The target is an acylphosphatase from Lactobacillales, with the sequence: MKAVKIIVKGLVQGVGFRYTTKMLADELKIKGKVVNMPDGSVYIEAQSTDEASLEQFIAGVESSPSPAGRVDEMEVSEMKPKEYSRFSVIYR

The starting binder is a nanobody, numbered sequentially along its chain: QVQLVESGGGLVQPGGSLRLSCAASGFTFRYAGMTWVRQAPGKGPEWIATIGFRGDTGYDDSTKGRFTISRDNAKNTLYLQMTSLKPEDTALYYCAKGKRLQGVGPGRKIAYRGPGTQVTVSS

Computed backbone of the complex, before any changes:
């Protein structure tokens, strides 16, 4: 199982980005979470047993799953897998 | 912090070959697009080749067919294989990374670069 942390900056809050990220994750069977951060960025944790699906998810996030969004910067790093049974949008 | 260190440059005769390396640290190389750029004295930077995190490559027309970009994710290393070298290829060669997962293309800002390695093609 592979797991990543993703930090996304750009026009990514208030544009349906979290919701459309969940739609993409569910399509690709990705588990994890997506959260708006106070600095305007979006934080994602994503994991899968299928490395190709995880790569497709990462590429899809960079292209913005929301047509109203725009990704200007993106950083991906490895993390240990967690006990995720689904992909969740975290509202705060 | 992002760190890029190039090596493998030197003096080579026309028609010769060199392989440049770029050792990367301070970021997850596997998920980064990487780019080679060169700069001759008194000239602006010239984009050479880009490789995406999924392995897709792109080349400038002037070096296409002579230069090959590649990566080894297990060693966190980017490569440029150069063949059929010409005096016009004399330049400082450096690797670069942007803030997206694609490499740095023409007209895009370089966020991080190494100090470079000098390639001199001369008789």
């Amino acid at each position: 199982m592979k797991a990543v942390k993703i930090i996304v900056k750009g026009l990514v809050q208030g544009v349906g980005f979290r919701y459309t990220t969940k739609m993409l994750a569910d399509e690709l069977k990705i588990k994890g979470k997506v959260v708006n951060m106070p600095d305007g960025s979006v934080y994602i944790e994503a994991q899968s047993t299928d490395e190709a699906s995880l790569e497709q998810f990462i590429a899809g996030v960079e292209s913005s799953p929301s047509p109203a969004g725009r990704v200007d910067e993106m950083e991906v790093s490895e993390m240990k897998p967690k006990e995720y049974s689904r992909f969740s949008v975290i509202y705060r | 912090q992002v760190q890029l260190v190039e090596s493998g440059g030197g003096l080579v005769q026309p028609g010769g070959s060199l392989r440049l390396s770029c050792a990367a640290s301070g970021f997850t190389f596997r998920y980064a697009g990487m780019t080679w750029v060169r700069q001759a004295p008194g000239k602006g930077p010239e984009w050479i080749a880009t490789i995406g995190f999924r392995g897709d490559t792109g080349y400038d027309d002037s070096t296409k067919g002579r230069f090959t970009i590649s990566r080894d994710n297990a060693k966190n290393t980017l490569y440029l294989q150069m063949t059929s070298l010409k005096p016009e290829d004399t330049a400082l060669y450096y690797c670069a990374k942007g803030k997206r997962l694609q490499g740095v293309g023409p007209g895009r800002k370089i966020a991080y670069r190494g100090p470079g390695t000098q390639v001199t093609v001369s008789s």

Nothing here is measured in a laboratory; every structure and outcome is a computed prediction.

The first candidate carries the binder mutations Y31V, F53V and Q102R. Y31 in CDR1 rests against target V4, I58 and V76, F53 in CDR2 lies on the target's helical E55, I58 and A59, and Q102 in CDR3 grazes target E62. Incorporating these mutations is predicted to reduce affinity, so the starting design remains the incumbent. The variant cannot be placed reliably on the target, possibly because valines are too small to replace the aromatic rings.

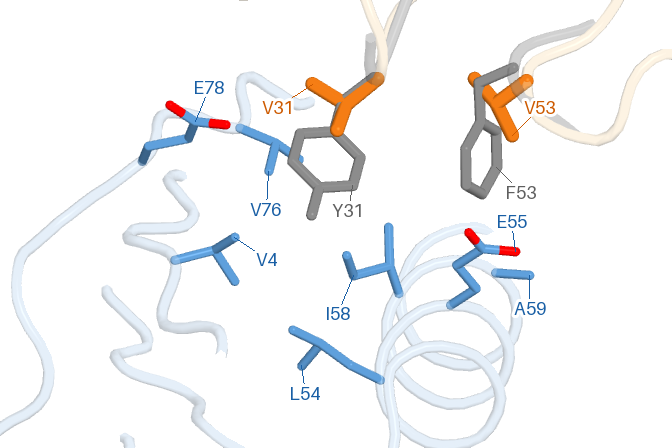
Y31V and F53V overlaid on the earlier pose near target V4, I58 and V76, with old side chains gray, new ones orange and target residues blue. Each close-up shows one of several predicted models, with close polar atoms joined by dashes; a bond that most other predictions lack is treated as absent in the text.

The second candidate combines F27Y, R30N and F53S. In CDR1, F27 brushes target E75 and R30 forms a salt bridge with target E55, against which binder F53 also rests. The variant is predicted to be a worse binder than the incumbent and is dropped. Its pose is uncertain, but losing a complementary charge and a ring from the same helix face is a plausible cause.

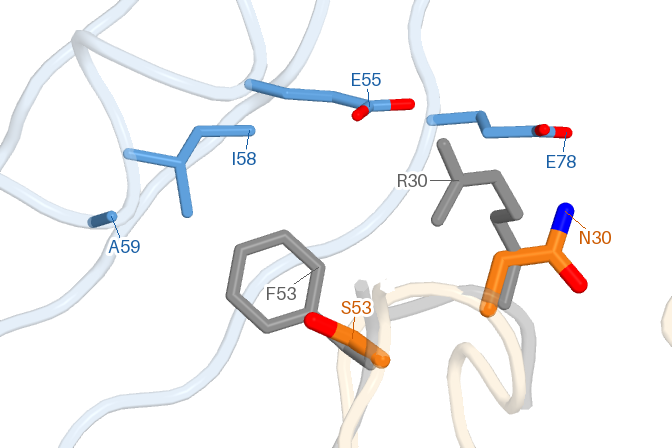
F53S and R30N overlaid on the earlier pose, beside target E55, I58 and A59.

Next, Y31S is paired with L101F. Y31 shares target V76 with CDR3's L101, which also contacts target M74 and E62 and hydrogen-bonds to the latter through its backbone. The pair disfavors predicted binding and is not kept. No dependable complex emerges. Serine may leave the hydrophobic patch uncovered, or phenylalanine may crowd it.

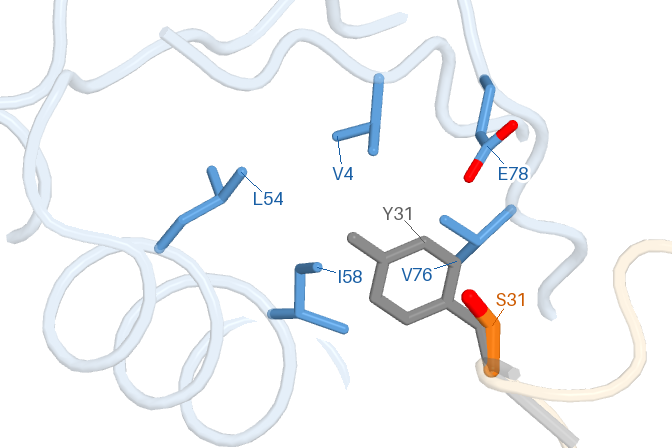
Y31S overlaid on the earlier pose, facing target V4, I58 and V76.

T28S, Y31M and R100Y follow. T28 lightly touches target V76, S77 and E78, Y31 covers the hydrophobic patch, and R100 forms a salt bridge with target E62 and a hydrogen bond to the backbone of target V71. For this combination, computed binding is lower, and the incumbent stands. The new contacts are unresolved, although flexible methionine may substitute poorly for a flat ring.

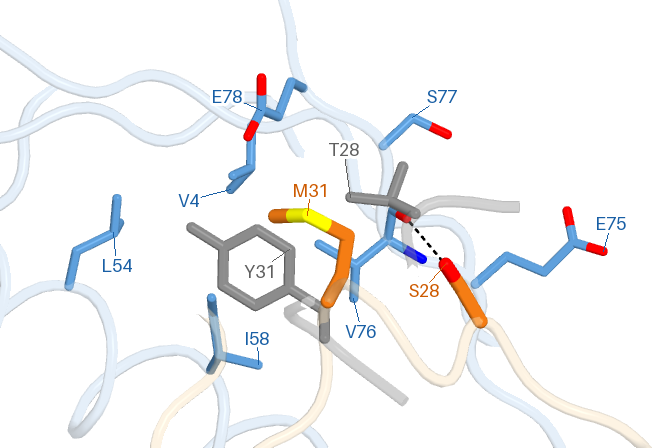
Y31M and T28S with target V4, I58, V76, S77 and E78.

The fifth candidate introduces G52N and R100T. G52 in CDR2 has no persistent target contact, whereas R100 reaches target E62 and V71. The variant's predicted affinity increases, and it becomes the incumbent. T100 hydrogen-bonds to target E62, binder Q102 now settles against that glutamate, and N52 makes no lasting contact. A shorter residue at position 100 may let CDR3 sit closer, though an indirect effect of N52 is also possible.

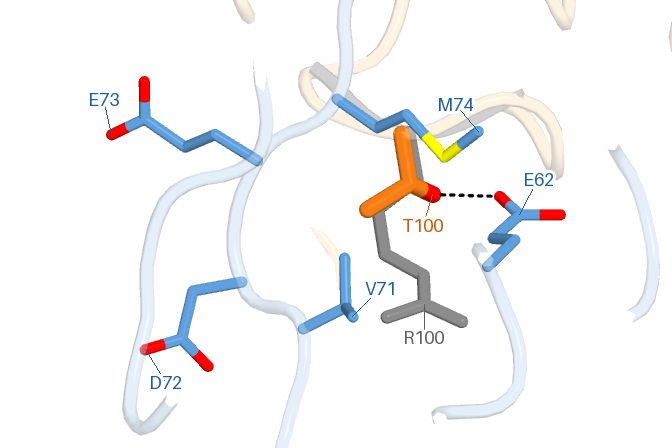
R100T with target E62 and V71 to M74.

On this background come Y31N, R54L and L101A. Y31 and L101 together cover target V4, I58, M74 and V76, while binder R54 only skims target E55 and A59. Incorporating the three is expected to reduce affinity sharply, and they are discarded. There is no reliable pose to inspect, but a polar asparagine and a small alanine would presumably bury much less of this nonpolar surface.

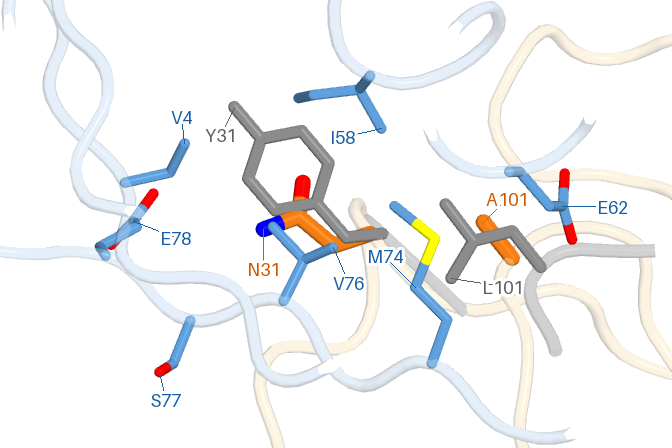
L101A and Y31N overlaid on the earlier pose, near target V4, I58, M74 and V76.

The seventh candidate makes K99S and V104T in CDR3. In the incumbent, K99 lies against target E73, forms a salt bridge with it and shares a backbone hydrogen bond with target M74; V104 has no stable partner on the target. The variant is modelled as a far worse binder than the incumbent, which is retained. No pose is established, so contacts cannot explain the decline.

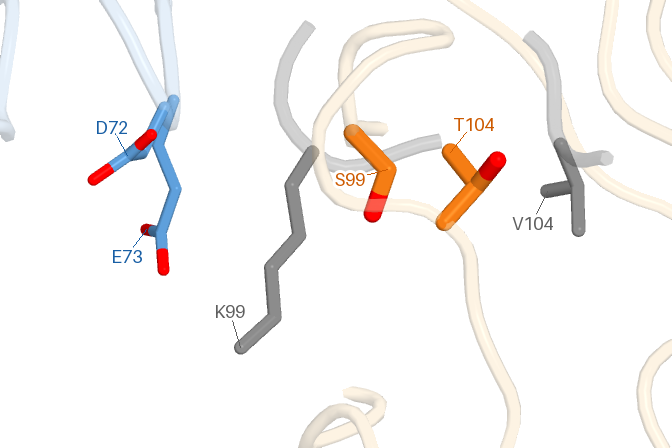
K99S and V104T with target D72 and E73.

The eighth candidate combines G98L with the same K99S and V104T. Like V104, G98 makes no sustained target contact, while K99 engages target E73 and M74. This set strongly favors predicted binding and gives the new incumbent. S99 lacks the salt bridge but keeps the packing and the backbone bond. Binder Q102 gains contact with target A59 and hydrogen bonds to its backbone and to target S63, while T100 loses its hydrogen bond to target E62 and L101 leaves target V76. Only G98L separates this candidate from the previous one, so it accounts for the reversal in this background. Since L98 has no steady contact itself, it probably acts by shaping the loop, leucine allowing fewer backbone conformations than glycine.

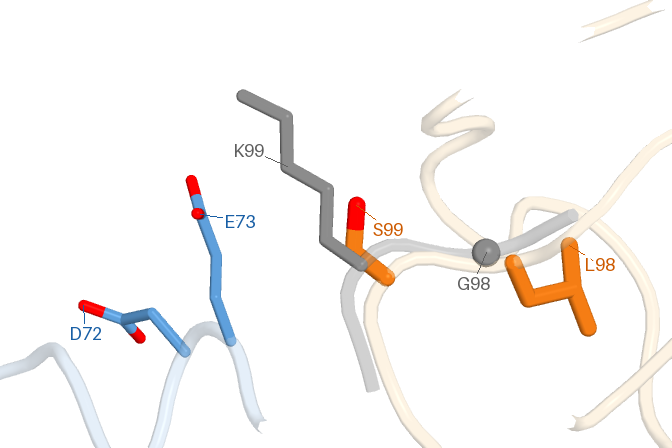
K99S and G98L with target D72 and E73.

R30K, Y31T and T100L come next. R30 now bridges target E51 and E55, close to the like charge of target K2; Y31 occupies its hydrophobic patch, and T100 leans on target E62. For these mutations, predicted binding is much lower, and none is kept. The variant finds no convincing placement. Lysine may span two carboxylates less well than arginine, threonine may underfill the patch, or leucine may suit the acidic neighbor poorly.

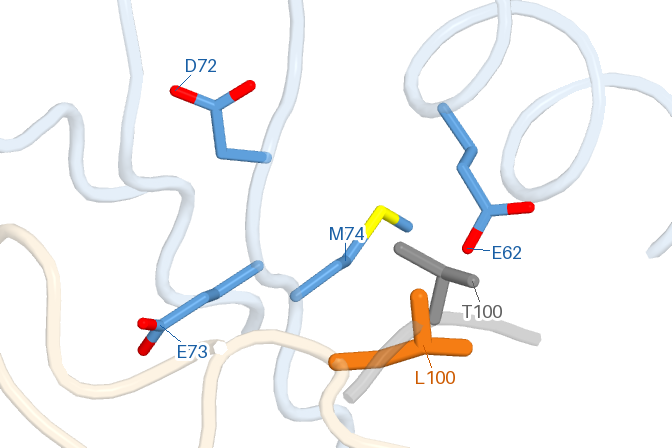
T100L overlaid on the earlier pose, near target E62, E73 and M74.

The tenth candidate carries R54H and K97H. Binder R54 makes glancing contact with target E55, Q56 and A59, and K97 in CDR3 forms a salt bridge with target E75. The variant's computed affinity decreases steeply, leaving the incumbent in place. Although the pose is undetermined, histidine is shorter than lysine and mostly uncharged at neutral pH, so it is unlikely to preserve that bridge.

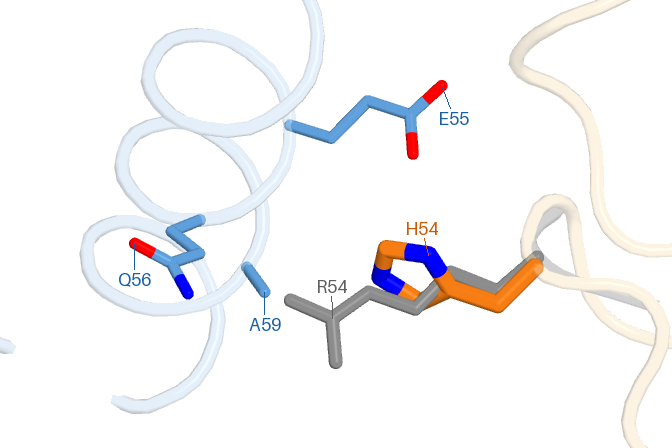
R54H overlaid on the earlier pose, beside target E55, Q56 and A59.

R54H then appears with S99R. R54 is at the margin of the target helix, and S99 contacts target E73 and the M74 backbone. Incorporating both is predicted to leave affinity about the same, and the incumbent stays. H54 remains peripheral and R99 reproduces the serine's contacts, while binder F53 loses target E55 and binder K109 loses a salt bridge to target E73. A backbone interaction would explain why position 99 accepts such different side chains. The result also implicates K97H in the preceding decline, unless S99R is compensating for R54H.

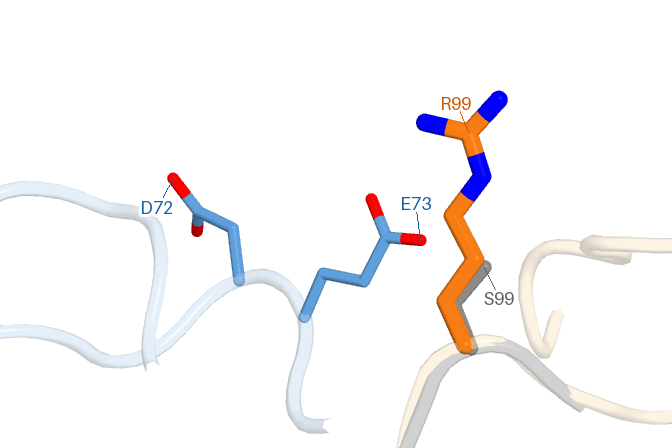
S99R with target D72 and E73.

The twelfth candidate makes Y31F, on target V4, I58 and V76, and R54Y, where arginine grazes the target helix. It is predicted to be a much worse binder than the incumbent and is set aside. F31 keeps the tyrosine's packing partners, Y54 contacts target A59 and hydrogen-bonds to the target E55 backbone, and binder F53 loses E55. These contacts do not explain the result, since the previous candidate tolerates the same loss. Either the missing hydroxyl at position 31 or the new ring at 54 could be responsible.

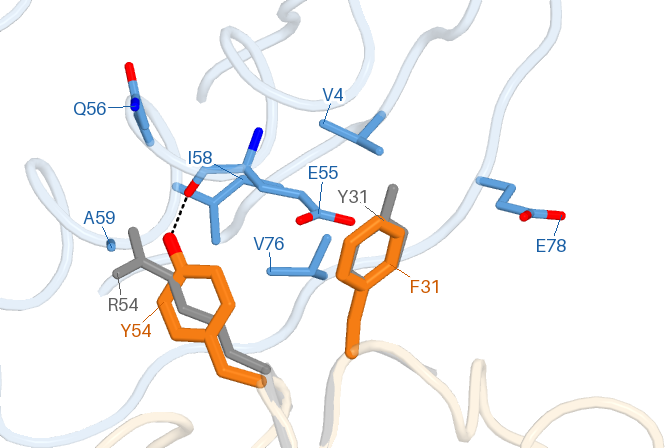
Y31F and R54Y with target V4, E55, I58, A59 and V76.

F53L, L101S and Q102G are tried together. F53 lies on target E55 and I58, L101 on target M74, and Q102 hydrogen-bonds to target A59, E62 and S63. The combination heavily disfavors modelled binding and is rejected. L53 retains only target I58, while S101 and G102 keep just their backbone bonds to target E62. Those bonds appear insufficient once so much of the surrounding side-chain contact is gone.

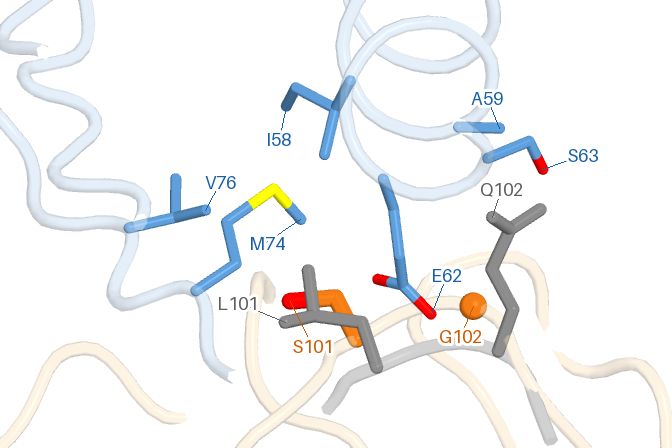
Q102G and L101S with target A59, E62, S63 and M74.

The fourteenth candidate pairs F27Y, at the fringe near target E75, with Q102M, which replaces the amide bonded to the target helix. For this pair, predicted binding is steady, and the incumbent is unchanged. Y27 stays marginal. M102 loses the side-chain hydrogen bonds but keeps its backbone bond and its packing against target A59 and E62, and binder L101 regains target V76. Nonpolar contact may therefore offset the lost polar bonds.

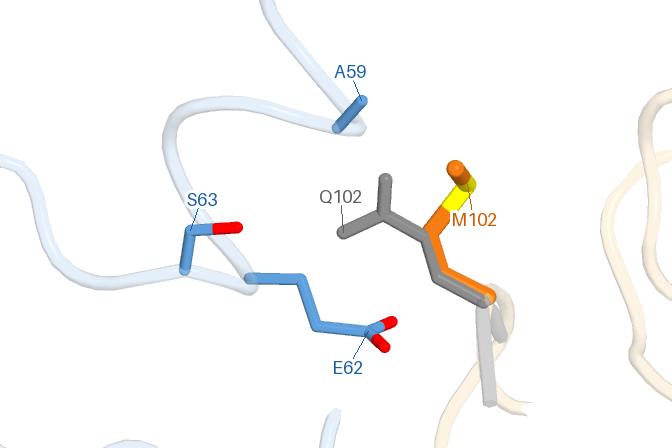
Q102M with target A59, E62 and S63.

T28Y and Q102N follow, altering a threonine that rests on target E78 and the glutamine spanning target A59, E62 and S63. The variant's expected affinity is maintained, and it does not displace the incumbent. Y28 extends over target V76, S77 and E78, binder R30 is no longer close to target K2, and N102 keeps only the backbone bond to target E62. Either the glutamine side chain is dispensable or gains in CDR1 balance its loss.

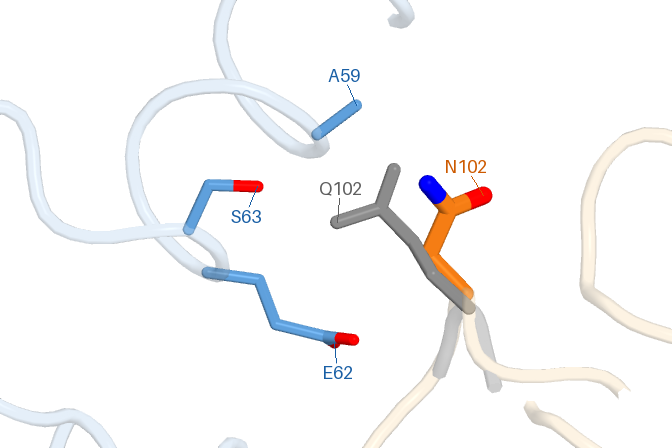
Q102N with target A59, E62 and S63.

The sixteenth candidate carries R30A, F53Y and L101I. R30 pairs with target E51 and E55, F53 contacts target E55 and I58, and L101 meets target M74 and E62. Incorporating these mutations is computed to reduce affinity greatly, so they are not retained. A30 has no lasting contact, whereas Y53 still touches target I58 and hydrogen-bonds to target E55, and I101 preserves the leucine's contacts. The lost salt bridges are the likeliest cause, though R30A is not tested alone.

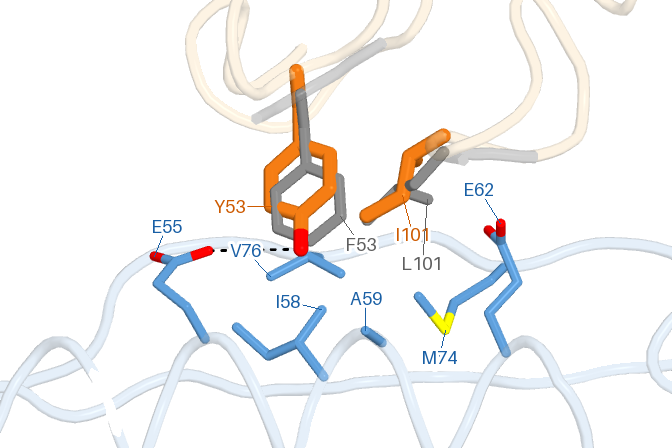
L101I and F53Y with target E55, I58, E62 and M74.

The seventeenth candidate introduces T28R, where threonine contacts target E78, and S99D, where serine lies along target E73 and M74. It is predicted to be a far worse binder than the incumbent and is dropped. No trustworthy pose results. Aspartate may be repelled by target D72 and E73, which would fit the acceptance of lysine, serine and arginine here in other designs, but T28R may also contribute.

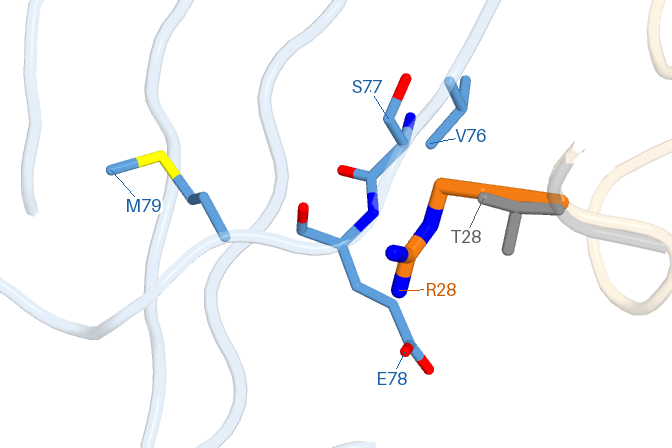
T28R overlaid on the earlier pose, near target V76, S77 and E78.

The best design overall is the eighth candidate, which carries G52N, G98L, K99S, R100T and V104T and is predicted, with a confidently modelled interface, to bind far better than the starting nanobody: QVQLVESGGGLVQPGGSLRLSCAASGFTFRYAGMTWVRQAPGKGPEWIATINFRGDTGYDDSTKGRFTISRDNAKNTLYLQMTSLKPEDTALYYCAKLSTLQGTGPGRKIAYRGPGTQVTVSS

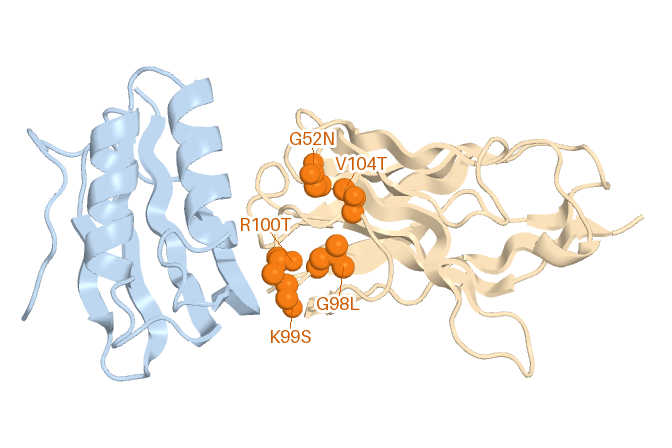
The final complex, with the target pale blue, the binder pale orange and side chains that differ from the start as orange spheres.

The predictions favor a binder that covers the nonpolar surface between the target's helix and strands and meets the surrounding glutamates with positive charge. The cover comes from tyrosine at binder position 31 over target V4, I58 and V76, phenylalanine at 53 on target I58, and leucine at 101 on target M74. The charge comes from R30 facing target E51 and E55, K97 facing target E75, and K109 facing target E73. Because mutations come in groups, these individual preferences remain inferences.

In CDR3, the predictions favor backbone hydrogen bonds from position 99 to target M74 and from 101 and 102 to target E62, with threonine at 100 and, alongside S99 and T104, leucine rather than glycine at 98. Binder positions 27, 28, 54, 99 and 102 accept some substitutions without a net predicted gain. The changes to avoid, on this evidence, are shrinking the hydrophobic side chains, replacing Y31 even conservatively, removing the charge at 30 or 97, and placing an acidic residue at 99 beside the target's acidic strand.